# A minibinder against an Enterococcus site-specific integrase

The target is a site-specific integrase from Enterococcus.

Target sequence: MFLDTIEHSKVEHYKKARDYTIFRLLSFSGCRIGEILALTWQDINLMTGELDIHKTLTKARFHYISQTPKTRNSQRIIYLDDTTISYLKEWQKIQLDYLNKYGYQQANFIFTNSKNNFTINQAITERYKIYQQEANLKYIGLHGFRHTHASLLFEAGVDYKDIQERLGHVNLKTTMDIYTHICDKRKQETIKKMVAFTEF

Starting binder: NPSDIPEANLKDYPTPEQERALEMSLVHHGLSLEDGDAARARAILDDFIRRFGGYRIARPLIAQMSRQLRELEEAQQ

This is the structural model for those sequences.
Amino acid sequence: MFLDTIEHSKVEHYKKARDYTIFRLLSFSGCRIGEILALTWQDINLMTGELDIHKTLTKARFHYISQTPKTRNSQRIIYLDDTTISYLKEWQKIQLDYLNKYGYQQANFIFTNSKNNFTINQAITERYKIYQQEANLKYIGLHGFRHTHASLLFEAGVDYKDIQERLGHVNLKTTMDIYTHICDKRKQETIKKMVAFTEF
Amino acid sequence: NPSDIPEANLKDYPTPEQERALEMSLVHHGLSLEDGDAARARAILDDFIRRFGGYRIARPLIAQMSRQLRELEEAQQ
């Protein structure tokens, strides 16, 4: 009886530690949830903070698959802040201790379920709703993290090209290329006016 | 209505602060399109037109944003 309650509590602590690490990464990387859930420990350098984003977990007709993004602009390397790396290191320890205790092999995926398989989006979405209700917070959805990350980068003065590259967004690139062309034409017209003035 | 401003009365360039807000709106519109949230993308576009439609540089951006939104709306029919 009491031991069953302790084992349920340990599984719950494992899942919460995983989930809060996912939410930290969503907030401070600009990654899509599918990109995060497809991450393996080989995709991160915990010493440098380098994260290689080149896969996404996508629901196929009957199962989830990890696949290369369809566009080149979605593949990217980003760097994580030291606090996010600390969360990942602490999660790695919790993951190793849990999986070893329950007789599972070492994880390949960063974000594993209680049975050492990848975590699916639906599981995180359902748990996120519960956490928001417990905290009495307004629900903003998991895709709201990317909007918030973008806004924070703008407030920090990050150049829009760097924001677009960090987000890995194809539709954004098309519109931003038009904006870049306008800005470049403005610069060229300025030079032409200066040349014309000085030749007078 | 910004769309009624004659070509001769369009401003050339917004201030640097307004350009920053313009860029932010472009990013959030793109993210809303990726999410499939046509209602939010529409709201961002309408606000963009209200705020920036008086600038010459905004017109090709509005045209592109409008096309992308129509494509999303048609795909969701």
């Amino acid at each position: 009886m009491f031991l069953d309650t302790i084992e349920h509590s340990k599984v719950e602590h494992y899942k919460k530690a995983r989930d809060y690490t996912i939410f930290r990464l969503l907030s401070f990387s600009g990654c899509r949830i599918g990109e995060i859930l497809a991450l393996t420990w080989q995709d991160i350098n915990l010493m440098t903070g380098e994260l290689d984003i080149h896969k996404t977990l996508t629901k196929a007709r009957f199962h989830y698959i990890s696949q290369t993004p369809k566009t080149r602009n979605s593949q990217r390397i980003i760097y994580l802040d030291d606090t996010t790396i600390s969360y990942l290191k602490e999660w790695q320890k919790i993951q190793l201790d849990y999986l070893n205790k329950y007789g599972y092999q070492q994880a390949n995926f960063i974000f594993t379920n209680s049975k050492n398989n990848f975590t699916i989006n639906q599981a995180i979405t359902e748990r996120y709703k519960i956490y928001q209700q417990e905290a009495n917070l307004k629900y903003i959805g998991l895709h709201g993290f990317r909007h918030t990350h973008a806004s924070l980068l703008f407030e920090a003065g990050v150049d829009y090209k760097d924001i677009q590259e960090r987000l890995g967004h194809v539709n954004l690139k098309t519109t931003m290329d038009i904006y870049t062309h306008i800005c470049d034409k403005r610069k060229q017209e300025t030079i032409k006016k200066m040349v014309a003035f000085t030749e007078f | 209505n910004p769309s009624d401003i004659p070509e001769a009365n369009l401003k050339d360039y917004p201030t640097p602060e307004q350009e920053r807000a313009l860029e932010m709106s472009l990013v959030h519109h793109g993210l809303s399109l990726e999410d499939g949230d046509a209602a939010r993308a529409r709201a961002i576009l309408d606000d963009f037109i209200r705020r920036f439609g008086g600038y010459r540089i905004a017109r090709p951006l509005i045209a592109q944003m409008s096309r992308q939104l129509r494509e999303l709306e048609e795909a969701q029919q």

All structures and binding effects described here are computed predictions, and none has been measured.

## Helix 3 and the C-terminal end of helix 1

The first mutant is Q64S, in binder helix 3, where the glutamine lies against target T175 and I178. Predicted binding is much weaker than for the starting design, our baseline. The model finds no reliable pose, perhaps because serine is too short to replace that packing in this sequence.

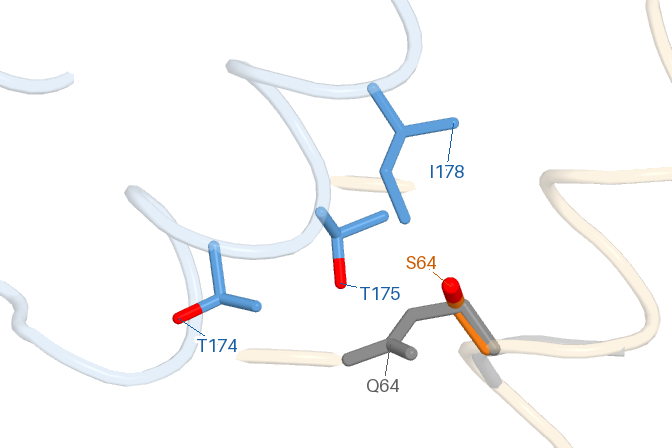
Q64S beside target T174, T175 and I178, with the old side chain in gray, the new one in orange and target residues in blue. In every panel, a dashed line is a polar contact in that particular model; the discussion ignores those that don't recur across predictions.

S32G removes a helix 1 side chain that only grazes target H147. The mutant ranks far lower and cannot be placed with confidence. So faint a contact hardly explains this; more likely, the flexibility of glycine destabilizes the helix.

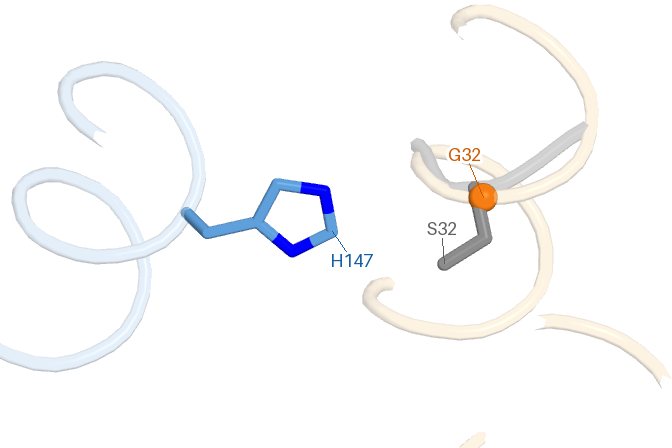
S32G near target H147.

Binder E34, also in helix 1, forms salt bridges with target R32 and R146 and a hydrogen bond with H169. E34R reverses its charge, and predicted affinity is lower. The binder adopts a different pose, with the new arginine against target I182. Repulsion from the two target arginines plausibly disfavors the original arrangement.

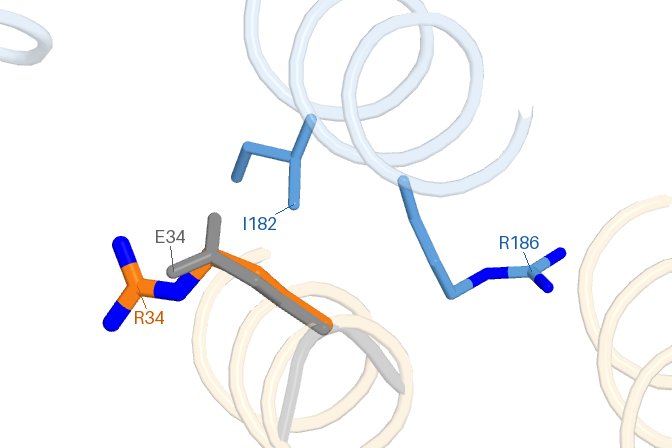
E34R with target I182 and R186.

Back in helix 3, Q68R replaces a glutamine that hydrogen-bonds to target T175 and the backbone of N171. It underperforms badly in silico, leaving no dependable complex. Arginine is longer, positive and unable to accept hydrogen bonds with its side chain, any of which could suit this spot poorly.

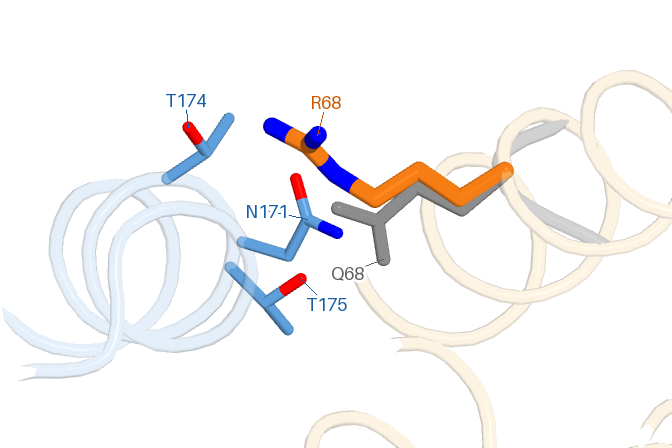
Q68R beside target N171, T174 and T175.

Q68K puts a slimmer side chain in place of the same glutamine and its bonds to target N171 and T175. By the model, this mutant is far less likely to bind. Again no pose is convincing, which points to something lysine shares with arginine, such as positive charge.

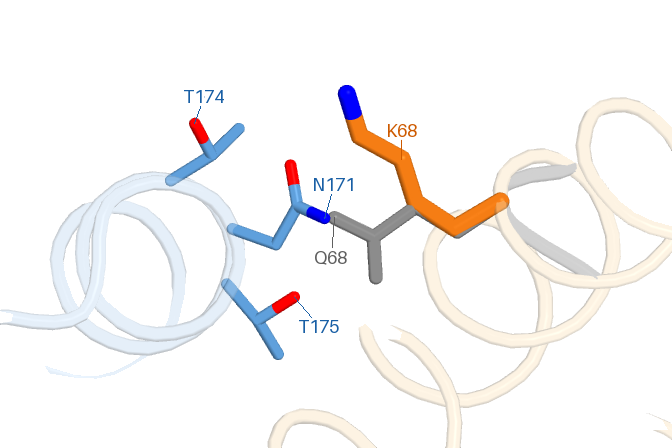
Q68K beside target N171, T174 and T175.

E34N offers a short, neutral amide where the binder's glutamate meets target R32, R146 and H169. Predicted affinity is much lower, and the binder's placement becomes uncertain. Asparagine can hydrogen-bond but cannot form salt bridges, so polarity alone seems insufficient.

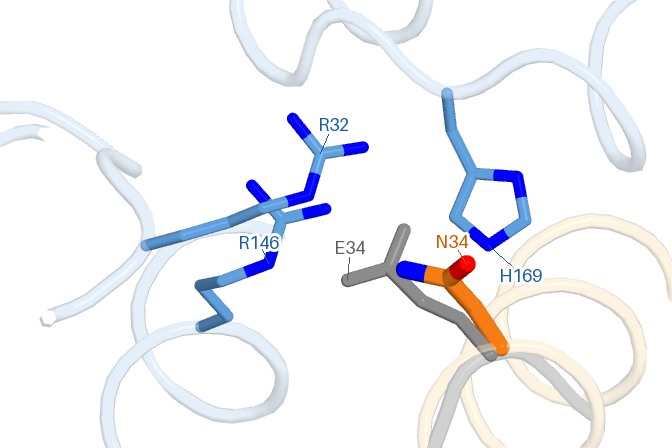
E34N with target R32, R146 and H169.

L61M alters a helix 3 leucine that rests on target I178 and Y179. It ranks far below the baseline, with no trustworthy pose. Both side chains are hydrophobic, so the patch may prefer leucine's branched shape to a flexible, linear methionine.

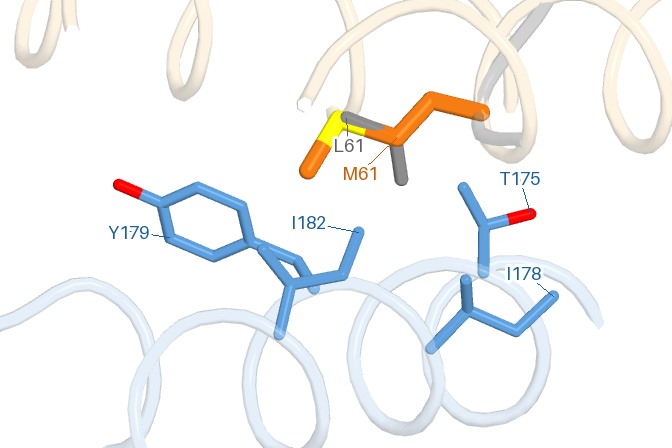
L61M among target T175, I178, Y179 and I182.

## Around target R146 and H147

In helix 1, binder L31 nestles against target R146, H147 and L167, and L31A trims it to a methyl group. Predicted binding is far weaker. The model no longer settles on a complex, presumably because alanine leaves that space unfilled.

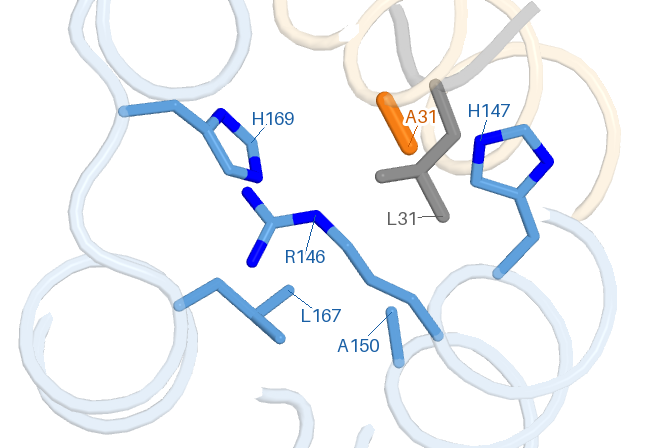
L31A with target R146, H147 and L167.

One turn along, D35T replaces an aspartate that touches target H143 and hydrogen-bonds to H147. The mutant underperforms by a wide margin in silico and has no credible pose. Threonine's hydroxyl may be a poor stand-in for a carboxylate, and its branching near the backbone is also unfavorable in helices.

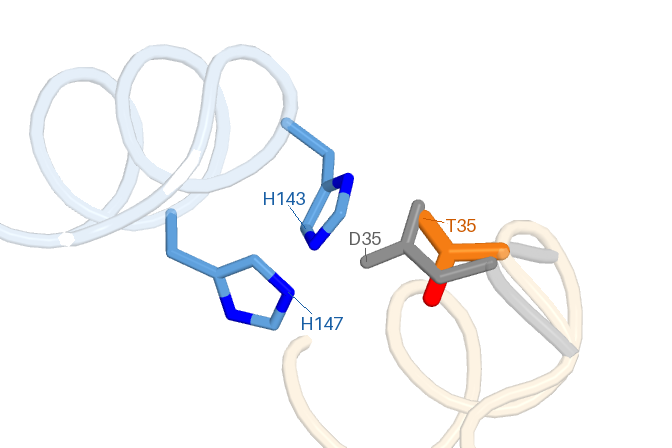
D35T beside target H143 and H147.

E34L tries a hydrophobic side chain in place of the glutamate paired with target R32 and R146. It ranks lower. The binder docks differently, bringing the leucine against target I182, K185 and R186. Arginine, asparagine and leucine all lack a negative charge, which suggests that the salt bridges help fix the original pose. The starting design is still the baseline.

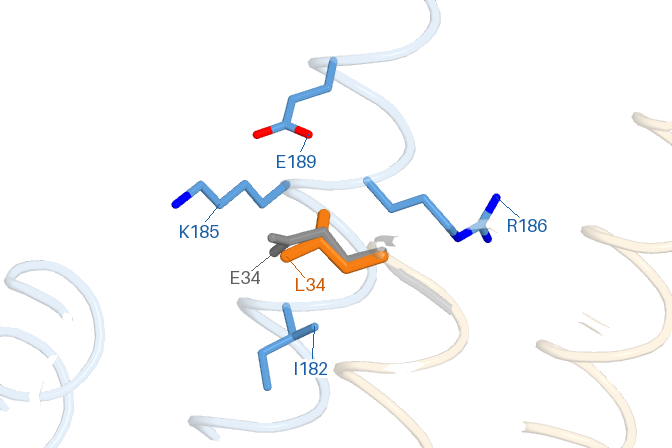
E34L with target I182, K185 and R186.

## The surfaces near target F154 and T175

M24K changes a helix 1 methionine lying across target S151 and F154. Predicted affinity is higher, and this mutant becomes the baseline. Lysine touches the same residues, so the contacts do not explain the gain. Its aliphatic stem may preserve the packing while its charged tip tolerates solvent better.

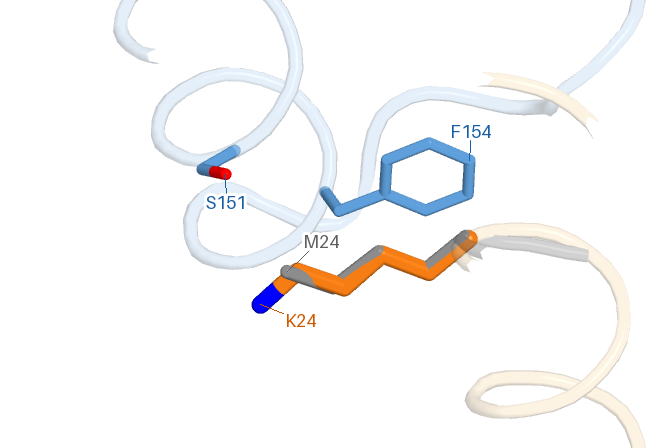
M24K against target S151 and F154.

K24A then shortens that lysine, which sits on target S151 and F154, to alanine. Predicted binding is about the same, and the baseline keeps K24. Alanine still touches F154 but no longer reaches S151. Neither charge nor length seems essential, so the earlier gain may owe more to removing methionine than to adding lysine.

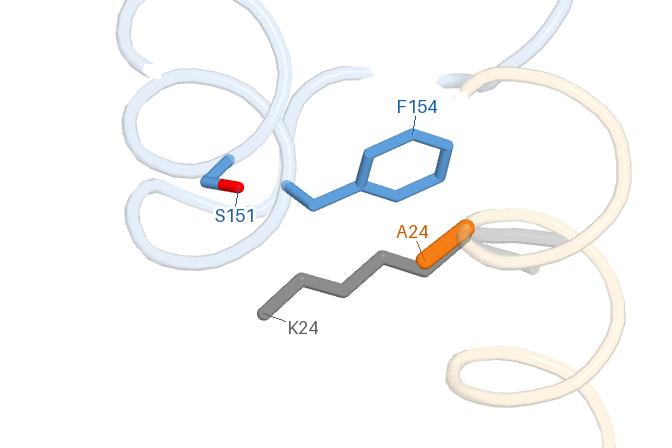
K24A against target S151 and F154.

Q68E swaps an amide for a carboxylate where the binder hydrogen-bonds to target T175 and the N171 backbone. The mutant outperforms the baseline in silico and is carried forward, giving M24K + Q68E. Glutamate keeps the bond to T175 but loses the one to N171. Since arginine and lysine fare poorly in the starting design, this site may favor negative charge or a strong hydrogen-bond acceptor, although no salt bridge appears.

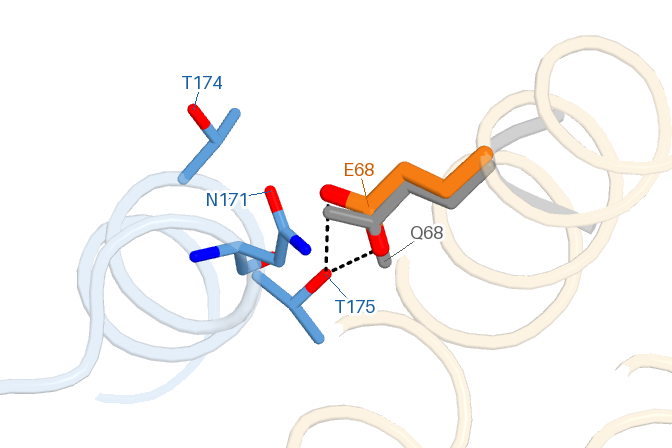
Q68E beside target N171, T174 and T175.

L31S puts a small polar residue in place of the leucine, which in this baseline contacts target R146 and H147. The model finds it much less likely to bind and gives no reliable placement. Together with the alanine result, this suggests a need for hydrophobic bulk that a hydroxyl cannot meet.

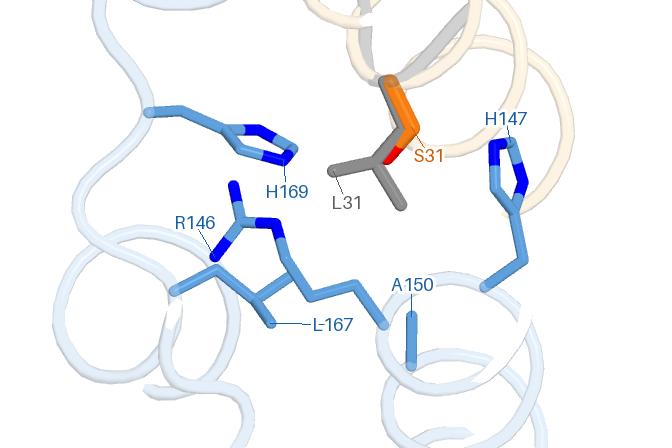
L31S with target R146, H147 and L167.

Q64S returns, now on the M24K + Q68E baseline, where the glutamine packs against target T174, T175 and I178. This time predicted binding is stronger, and the substitution is kept. Serine forms a hydrogen bond to T175, also the partner of binder E68. The same substitution ranks far lower in the starting design, so its effect depends on context. Perhaps the other changes steady the complex enough for a short hydroxyl to find its partner, though these mutants cannot tell us which change is responsible.

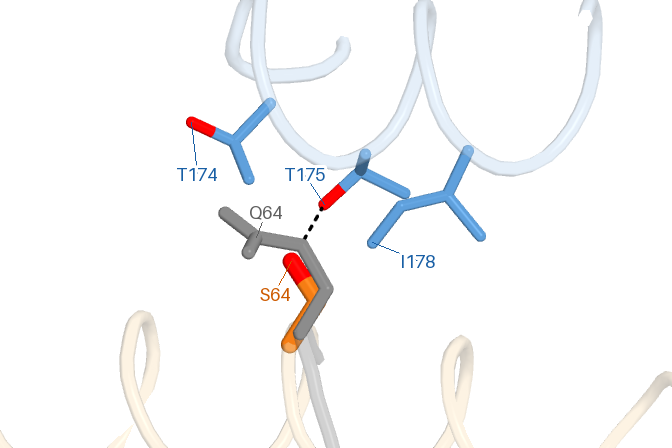
Q64S beside target T174, T175 and I178.

## Acidic side chains along helix 1

Binder D35 now hydrogen-bonds to both target H143 and H147, and D35V replaces it with a nonpolar side chain. The mutant ranks far lower, without a well-defined pose. Valine cannot make those bonds. Like threonine, it is also branched near the backbone, so lost carboxylate contacts and helix strain are both possible causes.

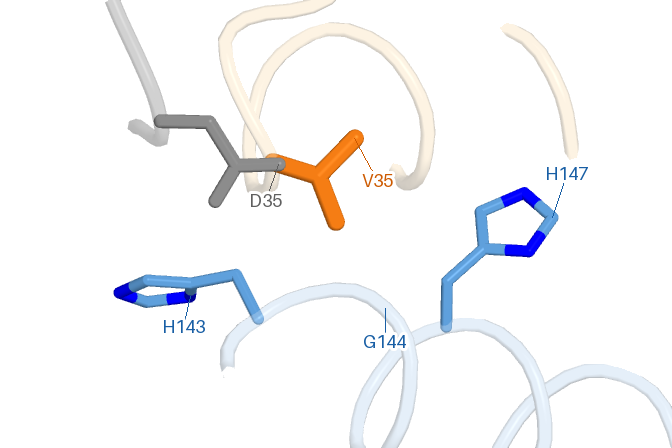
D35V beside target H143, G144 and H147.

E23K reverses the charge of a glutamate that lies among target F154, Y160 and Y179 and hydrogen-bonds to Y179. Predicted affinity is much lower. Lysine still touches these aromatic residues, but the hydrogen bond is gone. Binder R20 also loses its packing on target F154 and G157 and its bond to the V158 backbone. The glutamate probably both accepts a bond from the tyrosine and helps position R20, which a lysine one turn away could repel.

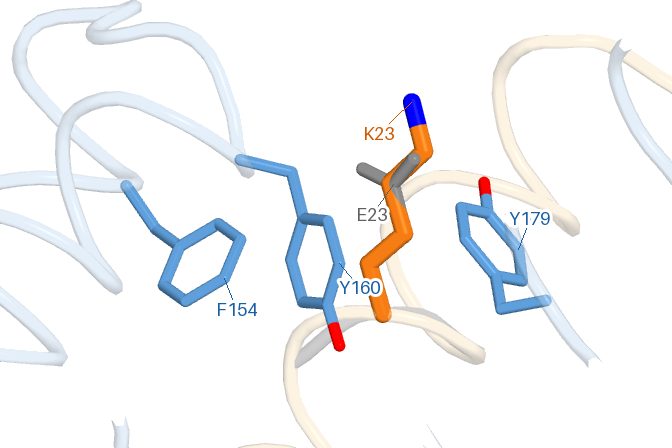
E23K among target F154, Y160 and Y179.

## What the target wants from a binder

The best design is M24K + Q64S + Q68E, which ranks far higher than the start and has a confidently predicted interface.

Final binder: NPSDIPEANLKDYPTPEQERALEKSLVHHGLSLEDGDAARARAILDDFIRRFGGYRIARPLIASMSRELRELEEAQQ

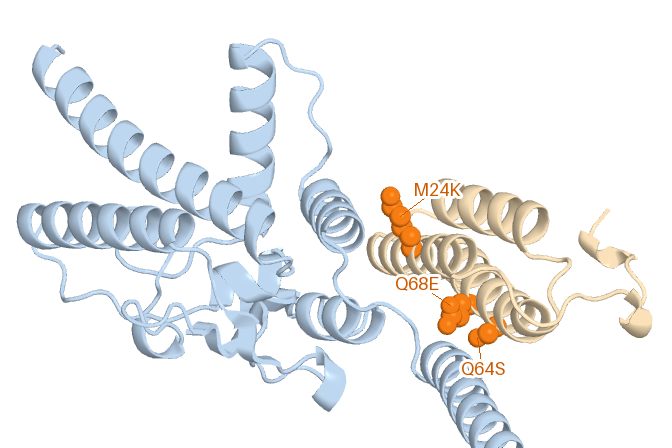
The final complex, with the target in pale blue, the binder in pale orange and the side chains changed from the start as orange spheres.

The predictions favor carboxylates at three positions along binder helix 1: E23 against target Y179, E34 against R32 and R146, and D35 against H143 and H147. They also favor leucine at binder position 31, packed on target R146 and H147, and at 61, over I178 and Y179. Binder R20, H28 and I57 contact the target too, but their preferences are untested.

In helix 3, the model prefers glutamate at 68 and, with K24 and E68 present, serine at 64, both hydrogen-bonded to target T175. Binder position 24 is more forgiving, with lysine and alanine about equal and lysine ahead of methionine.

The predictions argue against positive charge at binder positions 23, 34 and 68, small residues at 31, glycine at 32, asparagine or leucine at 34, threonine or valine at 35, and methionine at 61. Many of these are tested only in the starting design, and Q64S shows that a predicted effect can reverse once other positions change.